Researcher: The target is a DUF6461 domain-containing protein from Streptomyces. Its site combines loops, strands and helices, with hydrophobic side chains among charged ones.

Target sequence: MNAGAGEGINIDWNKMASSWTLDMSQHFCLTVTFRRSAEEVVGIYGADADRFSWVPSREAPEAPRSGTSLRAGVLGKWAFCIEFENFIGSTHAIMRDLSAQTECLVLLTTEKGLTMFSSVVDGEVIERFEPGYPPSTQGRSPHGYADEIHGLVADGLGPVAASLRSIALRVGHSLTTEILHGPLLSVVIDDFDRQALAHPDPPLLFPAPPPGGSGPLGRRLL

Starting minibinder, 63 residues: MAEKLSNKEILAVYAEIDTDDDPELNELYYRVIFKIMFGIKIPEEELDELVNRLLEAYRRQRQ

Structure prediction before any mutation:
Amino acid sequence: MNAGAGEGINIDWNKMASSWTLDMSQHFCLTVTFRRSAEEVVGIYGADADRFSWVPSREAPEAPRSGTSLRAGVLGKWAFCIEFENFIGSTHAIMRDLSAQTECLVLLTTEKGLTMFSSVVDGEVIERFEPGYPPSTQGRSPHGYADEIHGLVADGLGPVAASLRSIALRVGHSLTTEILHGPLLSVVIDDFDRQALAHPDPPLLFPAPPPGGSGPLGRRLL
Amino acid sequence: MAEKLSNKEILAVYAEIDTDDDPELNELYYRVIFKIMFGIKIPEEELDELVNRLLEAYRRQRQ
């Protein structure tokens, strides 16, 4: 058992968000989902219950070439799932299913600096944008994650740290190094067939490139 | 004879190469990645082109 719940109440959010935890990782995809268990979450990702194990990170199974290793746990009333090598949680089908009758937040970051934040409620993407860059979403957000995160970046946080802080504020708990390396539900799944993920009417919240600029690819395309 | 890469392998190869001077590859990479995320069907030719360009750059830069 981790003491993360006590830290979520009285933690210096800037220090926590800037720790080696997720802020130091070069690639990850994190989902947090309200009112689900870790088992429900990895099941939605396609995991076989016969293969679950609750183990620390050094004992987690490594995925083969065609698979993905998942690690999942709970933060209060929210379940999280993280993958360090793929982006399954950021795909439309998975976000839709995680958020059914509830709320899911998704943070993706890749090694070459793409960071994407999504807020999804009951199968609908409410916000999707690249933290630290002008918003490229067309949706309106009753929670204002884009404004909150961009304000934190303007105050000096990196985009990933700002996103993690915004998630921690919503959830009421932080993902600490102790939680991420401690016992978590760990399972390997097969990667999804790209064509099987195709949506017959895909959502169009991915905006047209903005005039003069930045868009979802706005950093470093030269 | 196009090689096939999983989604994870596409990410890994892209991470291992320097693409600062290849905006066409960057645009193609992100276009394919976003199609996968948004559930948009990817023409086989577009995916094959991405994989071929990634592997060409990888092999060149690792020699």
């Amino acid at each position: 058992m981790n003491a993360g719940a006590g830290e979520g109440i009285n933690i210096d959010w800037n220090k926590m968000a800037s720790s080696w935890t997720l802020d130091m990782s070069q690639h990850f995809c994190l989902t947090v989902t309200f009112r689900r268990s870790a088992e429900e979450v990895v099941g939605i990702y396609g995991a076989d219950a016969d293969r679950f194990s609750w183990v620390p990170s050094r004992e987690a199974p490594e995925a083969p070439r065609s698979g993905t290793s998942l690690r999942a746990g709970v933060l209060g009333k929210w379940a999280f799932c993280i993958e360090f090598e793929n982006f399954i949680g950021s795909t439309h089908a998975i976000m839709r299913d995680l958020s059914a009758q509830t709320e899911c937040l998704v943070l993706l970051t890749t090694e070459k600096g793409l960071t994407m934040f999504s807020s999804v409620v009951d199968g609908e993407v409410i916000e999707r944008f690249e933290p630290g860059y002008p918003p490229s979403t067309q949706g309106r957000s009753p929670h204002g994650y884009a404004d909150e995160i961009h304000g934190l970046v303007a105050d000096g946080l990196g985009p990933v740290a700002a996103s993690l802080r915004s998630i921690a504020l919503r959830v009421g708990h932080s993902l600490t190094t102790e939680i991420l390396h401690g016992p978590l539900l760990s399972v390997v799944i097969d990667d999804f067939d790209r064509q099987a993920l195709a949506h017959p009417d895909p959502p169009l919240l991915f905006p047209a490139p903005p005039p003069g600029g930045s868009g979802p690819l706005g950093r470093r395309l030269l | 004879m196009a090689e096939k890469l999983s989604n994870k392998e596409i990410l890994a190869v892209y991470a291992e190469i320097d693409t600062d001077d290849d905006p066409e590859l960057n645009e193609l990479y992100y276009r394919v990645i976003f199609k996968i995320m948004f559930g948009i069907k990817i023409p086989e030719e577009e995916l094959d082109e991405l994989v071929n360009r990634l592997l060409e750059a990888y092999r060149r830069q690792r020699q």

How do they meet?

Modeller: Every structure here, and every gain, loss or lack of change, is computed rather than measured. The binder's first helix forms salt bridges from Lys8 and Glu9 to target Glu85 and Arg65, respectively. Binder Leu11, Ile33, Ile36 and Met37 gather around target Phe87, while binder Tyr30 and Phe34 rest against target Leu114.

Researcher: What happens with Ala12Arg and Ile36Lys?

Modeller: The pair is predicted to be deleterious. Position 12, in helix 1, has no lasting target contact either way. In helix 2, Ile36 lies against target Phe87 and Arg194, whereas lysine only grazes target Phe87 and Leu197. Binder Leu5 and Asn7 also lose hydrogen bonds to Arg194. The start remains the running best.

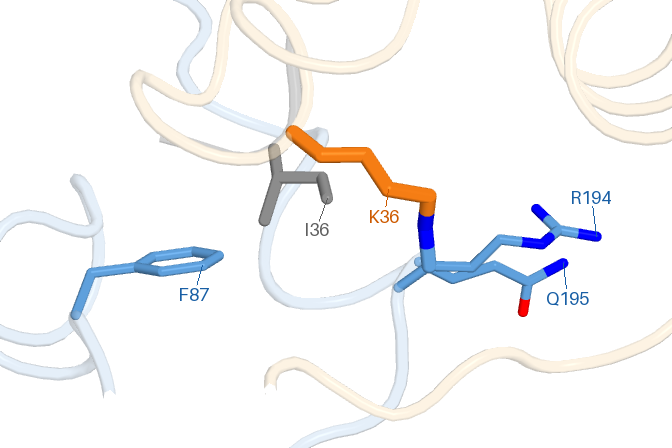
Ile36Lys near target Phe87 and Arg194, with the old side chain gray, the new one orange and target residues blue. Here and below, any dashes link polar atoms that lie close in one sampled model; only those that persist from model to model count as bonds in the text.

Researcher: And Tyr30Phe with Ala57Arg?

Modeller: That is a far poorer predicted binder. Tyr30, in helix 2, touches target Leu114 and Leu217, while Ala57, in helix 3, has no steady partner. The variant cannot be placed reliably, so contacts cannot show whether the lost hydroxyl or the added arginine is responsible.

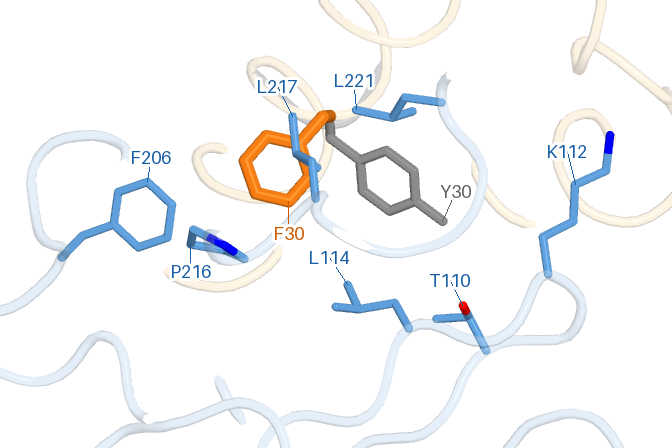
Tyr30Phe laid onto the earlier pose, near target Leu114 and Leu217.

Researcher: What about Pro23Ile and Tyr30Trp?

Modeller: These helix 2 mutations are expected to hurt badly. Pro23 has no stable target contact. Tryptophan might crowd the target leucines beside Tyr30, but without a dependable pose, that is conjecture.

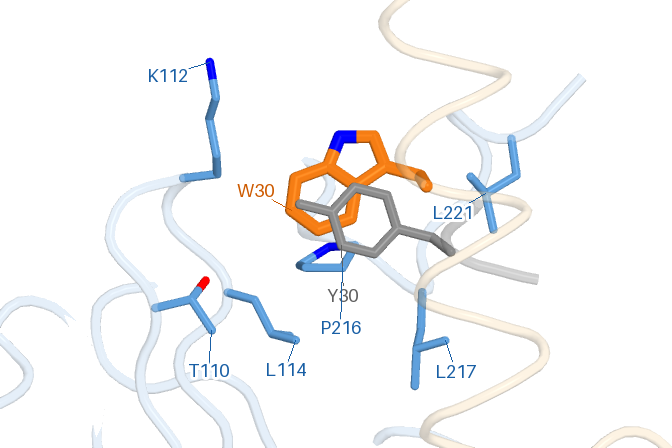
Tyr30Trp beside target Leu114, Pro216 and Leu217.

Researcher: How do Phe38Asp and Ile40Glu fare?

Modeller: They are predicted to be beneficial, and both enter the running best. Phe38, in helix 2, leans on target Arg128 and Phe206; aspartate instead forms a salt bridge with Arg128. In the following loop, Ile40 meets target Pro202, while glutamate merely brushes target Ala198. Pairing the arginine's charge plausibly helps, though neither mutation is tested alone.

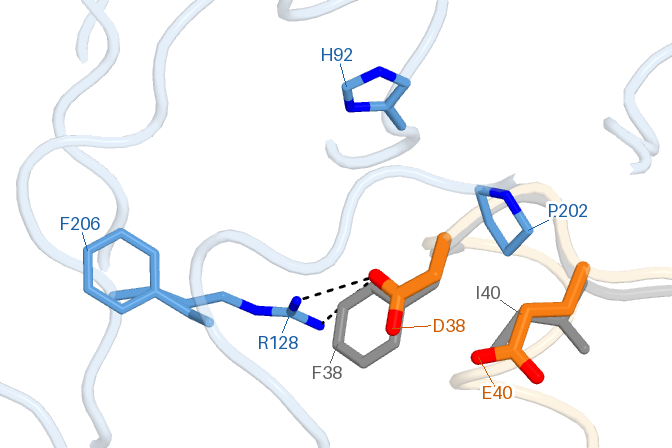
Phe38Asp and Ile40Glu with target Arg128, Pro202 and Phe206.

Researcher: What do Ile36Arg and Met37Ile do on that background?

Modeller: They are predicted to be neutral and are not kept. The pose shifts, with Arg36 retaining target Phe87 but losing target Phe192 and Arg194. Like methionine, Ile37 contacts target Phe87 and Met116 and hydrogen-bonds backbone to backbone with target His92, suggesting that another hydrophobic side chain can serve.

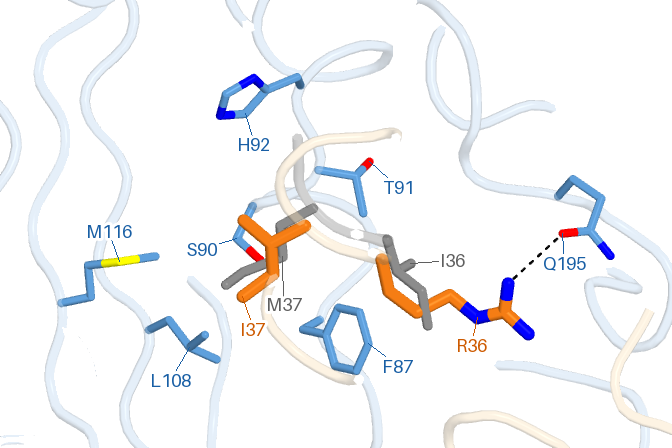
Met37Ile and Ile36Arg near target Phe87, His92 and Met116.

Researcher: And the trial of Asn7Trp with Ile42Gln?

Modeller: Little change is expected, so the running best stands. In helix 1, tryptophan still lies against target Phe87 and Arg194, but loses Asn7's hydrogen bonds to target Asp191 and Arg194. Loop residue 42 exchanges contact with Arg194 for a glancing touch on target Ala198.

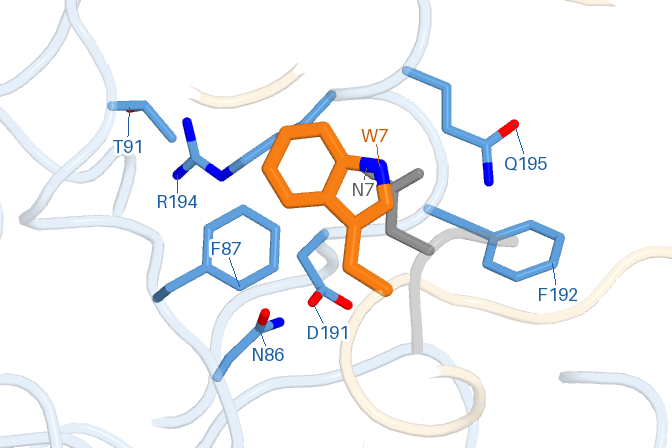
Asn7Trp among target Phe87, Asp191 and Arg194.

Researcher: What about Leu11Phe and Phe34Asn?

Modeller: Together they are predicted to be strongly deleterious. Leu11, in helix 1, nestles against target His27, Asn86 and Phe87; phenylalanine meets target His27 and Glu85 in a shifted pose. In helix 2, Asn34 gives up Phe34's contacts with target Met116 and Leu217. Either loss of hydrophobic packing could matter.

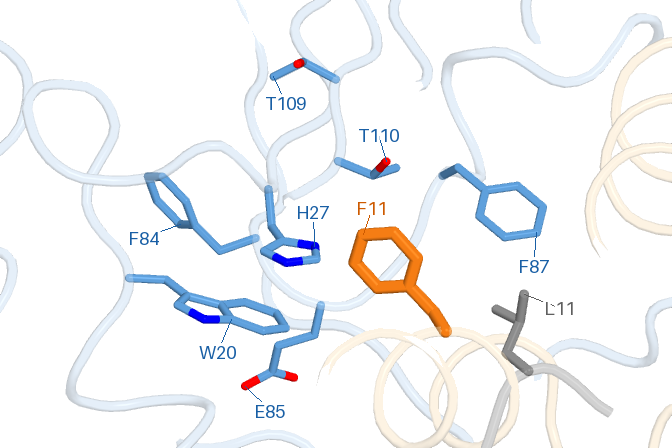
Leu11Phe near target His27, Glu85 and Phe87.

Researcher: And Leu11Ala with Met37Tyr?

Modeller: This is a much poorer predicted binder, with no trustworthy pose. Both original side chains touch target Phe87. Alanine may leave a gap, and a rigid tyrosine ring may not fit where flexible methionine does.

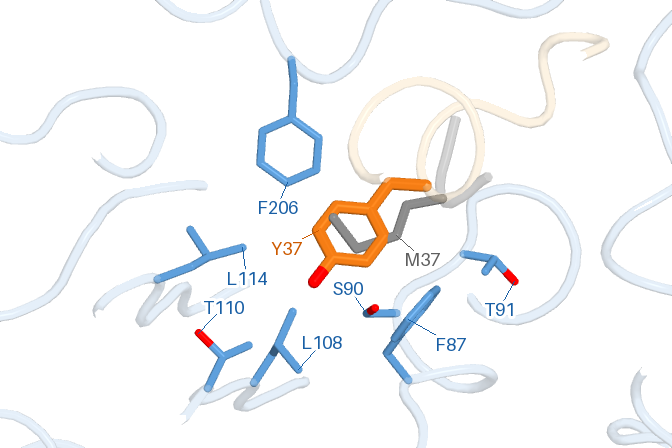
Met37Tyr with target Phe87, Leu108 and Leu114.

Researcher: How about Tyr14Met and Tyr30Lys?

Modeller: The prediction is neutral, and neither is retained. In helix 1, Met14 stays against target Lys112 but loses a backbone hydrogen bond to it. Lys30 leaves target Leu114, which binder Ile33 picks up as the pose moves, perhaps compensating.

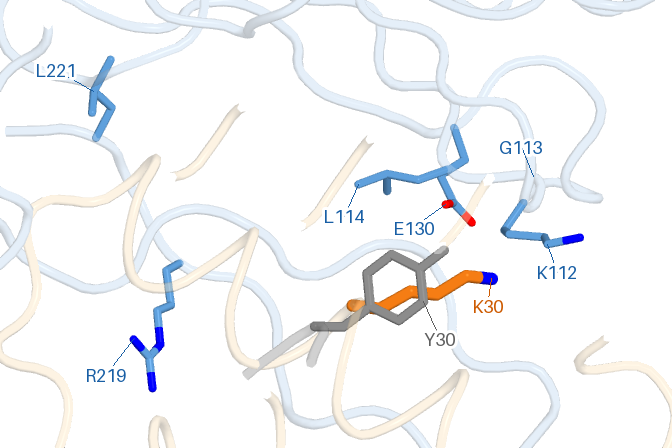
Tyr30Lys near target Lys112 and Leu114.

Researcher: What comes of Ile17Thr and Ile33Val?

Modeller: They are expected neither to help nor to hurt, and are set aside. Loop residue 17 keeps its hydrogen bond to target Lys112, understandably, since it uses its backbone. In helix 2, the shorter Val33 loses target Phe87, while binder Lys8 gains contact with target Asn86.

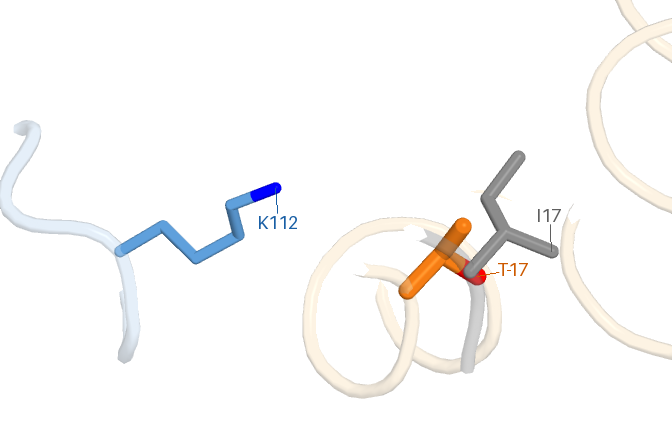
Ile17Thr beside target Lys112.

Researcher: And Leu5Trp with Ile10Trp?

Modeller: They are expected to hurt considerably. Originally, loop residue Leu5 hydrogen-bonds through its backbone to target Arg194, which Ile10, in helix 1, just grazes. Both tryptophans instead engage target Leu197, and Trp5 also reaches target Asp201, Pro202 and Pro203. The binder shifts and its Ser6 and Asn7 lose hydrogen bonds, so the new packing apparently fails to repay the disruption.

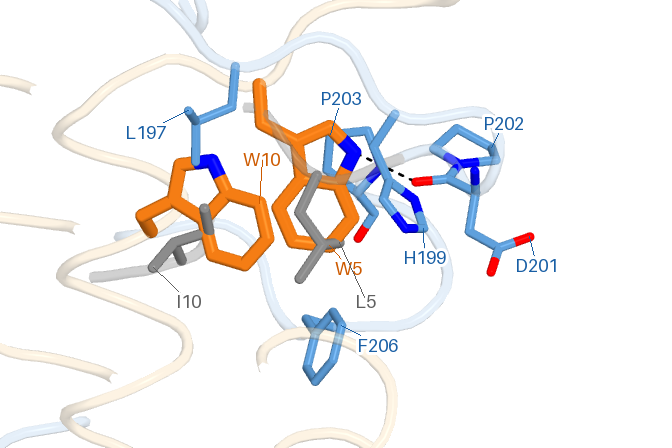
Leu5Trp and Ile10Trp near target Leu197 and Pro202, with the old binder laid onto the new pose.

Researcher: What about Ile10Gly and Glu27His?

Modeller: The predicted effect is highly deleterious. Contacts do not explain it: Ile10 scarcely reaches target Arg194, Glu27 in helix 2 has no regular partner, and the variant's placement is uncertain. Glycine may destabilize helix 1.

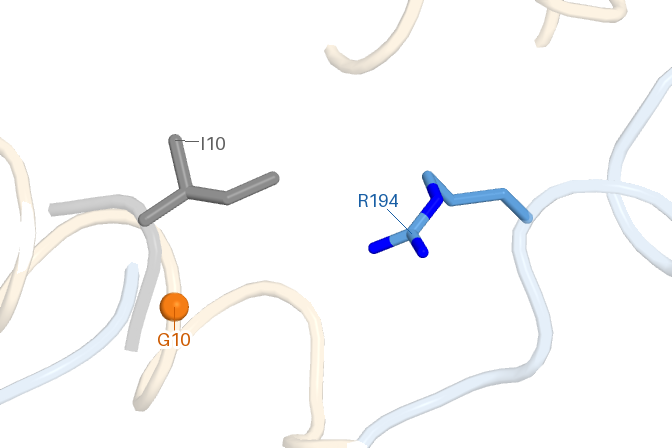
Ile10Gly laid onto the earlier pose, beside target Arg194.

Researcher: And Leu11Arg with Leu47Pro?

Modeller: These give a far poorer predicted binder, lacking a reliable pose. Arginine puts charge where leucine meets target Phe87. Proline replaces a leucine touching target Arg194 and could break helix 3. Either might account for the loss.

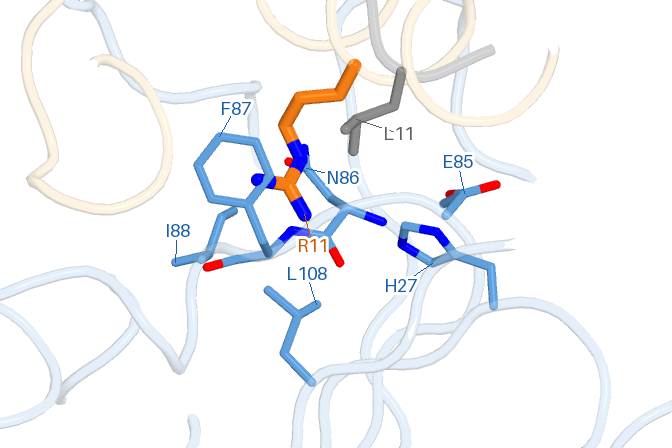
Leu11Arg laid onto the earlier pose, near target His27, Asn86 and Phe87.

Researcher: How do Ile36Ser and Met37Gln fare?

Modeller: They are expected to hurt. Ser36 keeps target Phe87 and takes over the backbone bond to target His92, but loses target Phe192 and Arg194. Gln37 leaves target Phe87 and Met116 for target Ser90 and Arg128. Since isoleucine preserves methionine's contacts, position 37 probably prefers a nonpolar side chain.

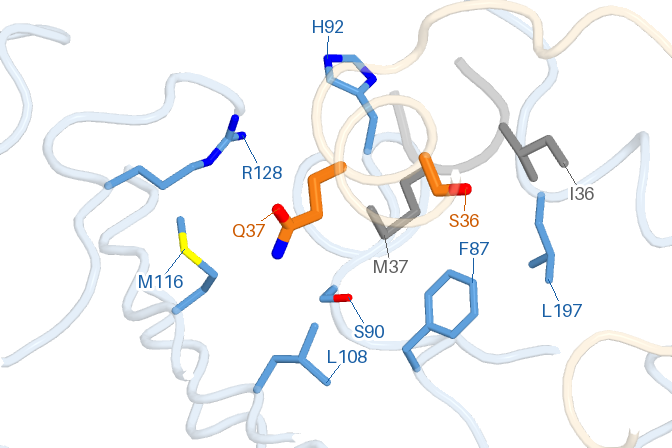
Met37Gln and Ile36Ser among target Phe87, His92 and Met116.

Researcher: What about Thr19Ser with Tyr30Phe?

Modeller: This is a better predicted binder and becomes the running best. Loop residue 19 keeps its hydrogen bond to target Lys112. Phe30 retains target Leu114 and adds target Pro216 in a shifted pose, nonpolar surroundings that may suit a ring without a hydroxyl. The earlier loss with Tyr30Phe may therefore reflect Ala57Arg or the different background.

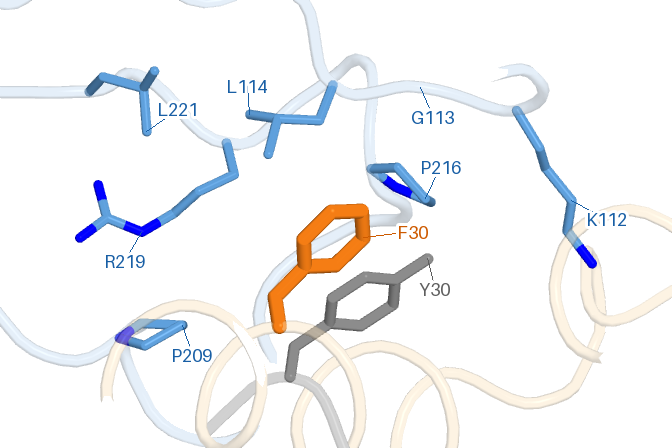
Tyr30Phe near target Leu114 and Pro216.

Researcher: And Ile36Lys with Gln61Glu?

Modeller: They are expected to help, and both are kept. Lys36 loses target Arg194 but stays against target Phe87 and forms a salt bridge with target Asp193. Position 61, in helix 3, has no steady contact before or after. Binder Asp38 and Glu40 gain salt bridges to target Arg220, although binder Phe30 leaves target Leu114. Those acids are absent from the earlier Ile36Lys trial, which, along with its different companion mutation, may explain the contrast.

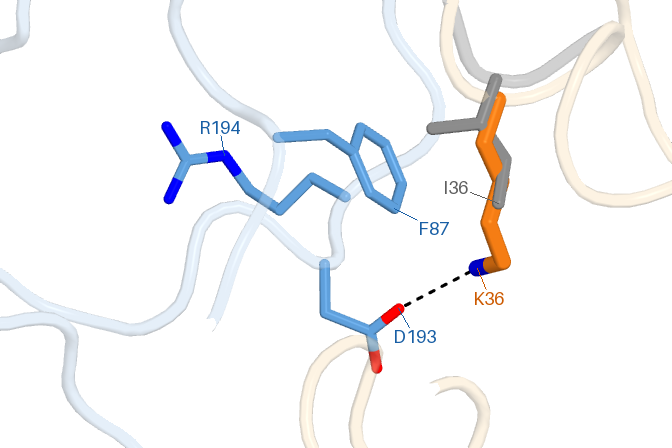
Ile36Lys with target Phe87, Asp193 and Arg194.

Researcher: Which design is best overall?

Modeller: The one carrying Thr19Ser, Tyr30Phe, Ile36Lys, Phe38Asp, Ile40Glu and Gln61Glu. It is a far better predicted binder than the start, with a confidently modelled interface.

Final sequence: MAEKLSNKEILAVYAEIDSDDDPELNELYFRVIFKKMDGEKIPEEELDELVNRLLEAYRRERQ

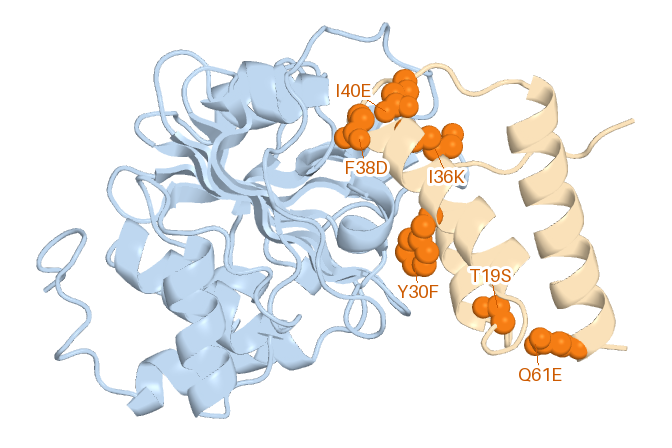
The final complex, with the target pale blue, the binder pale orange and side chains that differ from the start as orange spheres.

Researcher: What does this target want from a binder?

Modeller: The predictions favor a hydrophobic center: binder Leu11 and a nonpolar residue 37, methionine or isoleucine, against target Phe87, with binder Phe30 and Phe34 near target Pro216. Around it they favor complementary charges: binder Lys8 and Lys36 facing target Glu85 and Asp193, Glu9 facing target Arg65, and acids at 38 and 40 facing the target's Arg128 and Arg220 patch. A small hydroxyl side chain at binder position 19 keeps a hydrogen bond to target Lys112.

Because the mutations come in pairs, individual preferences remain inferences. Still, the predictions argue against replacing binder Leu11, putting polar amides at 34 or 37, adding tryptophans at 5 and 10, or introducing glycine or proline within the helices.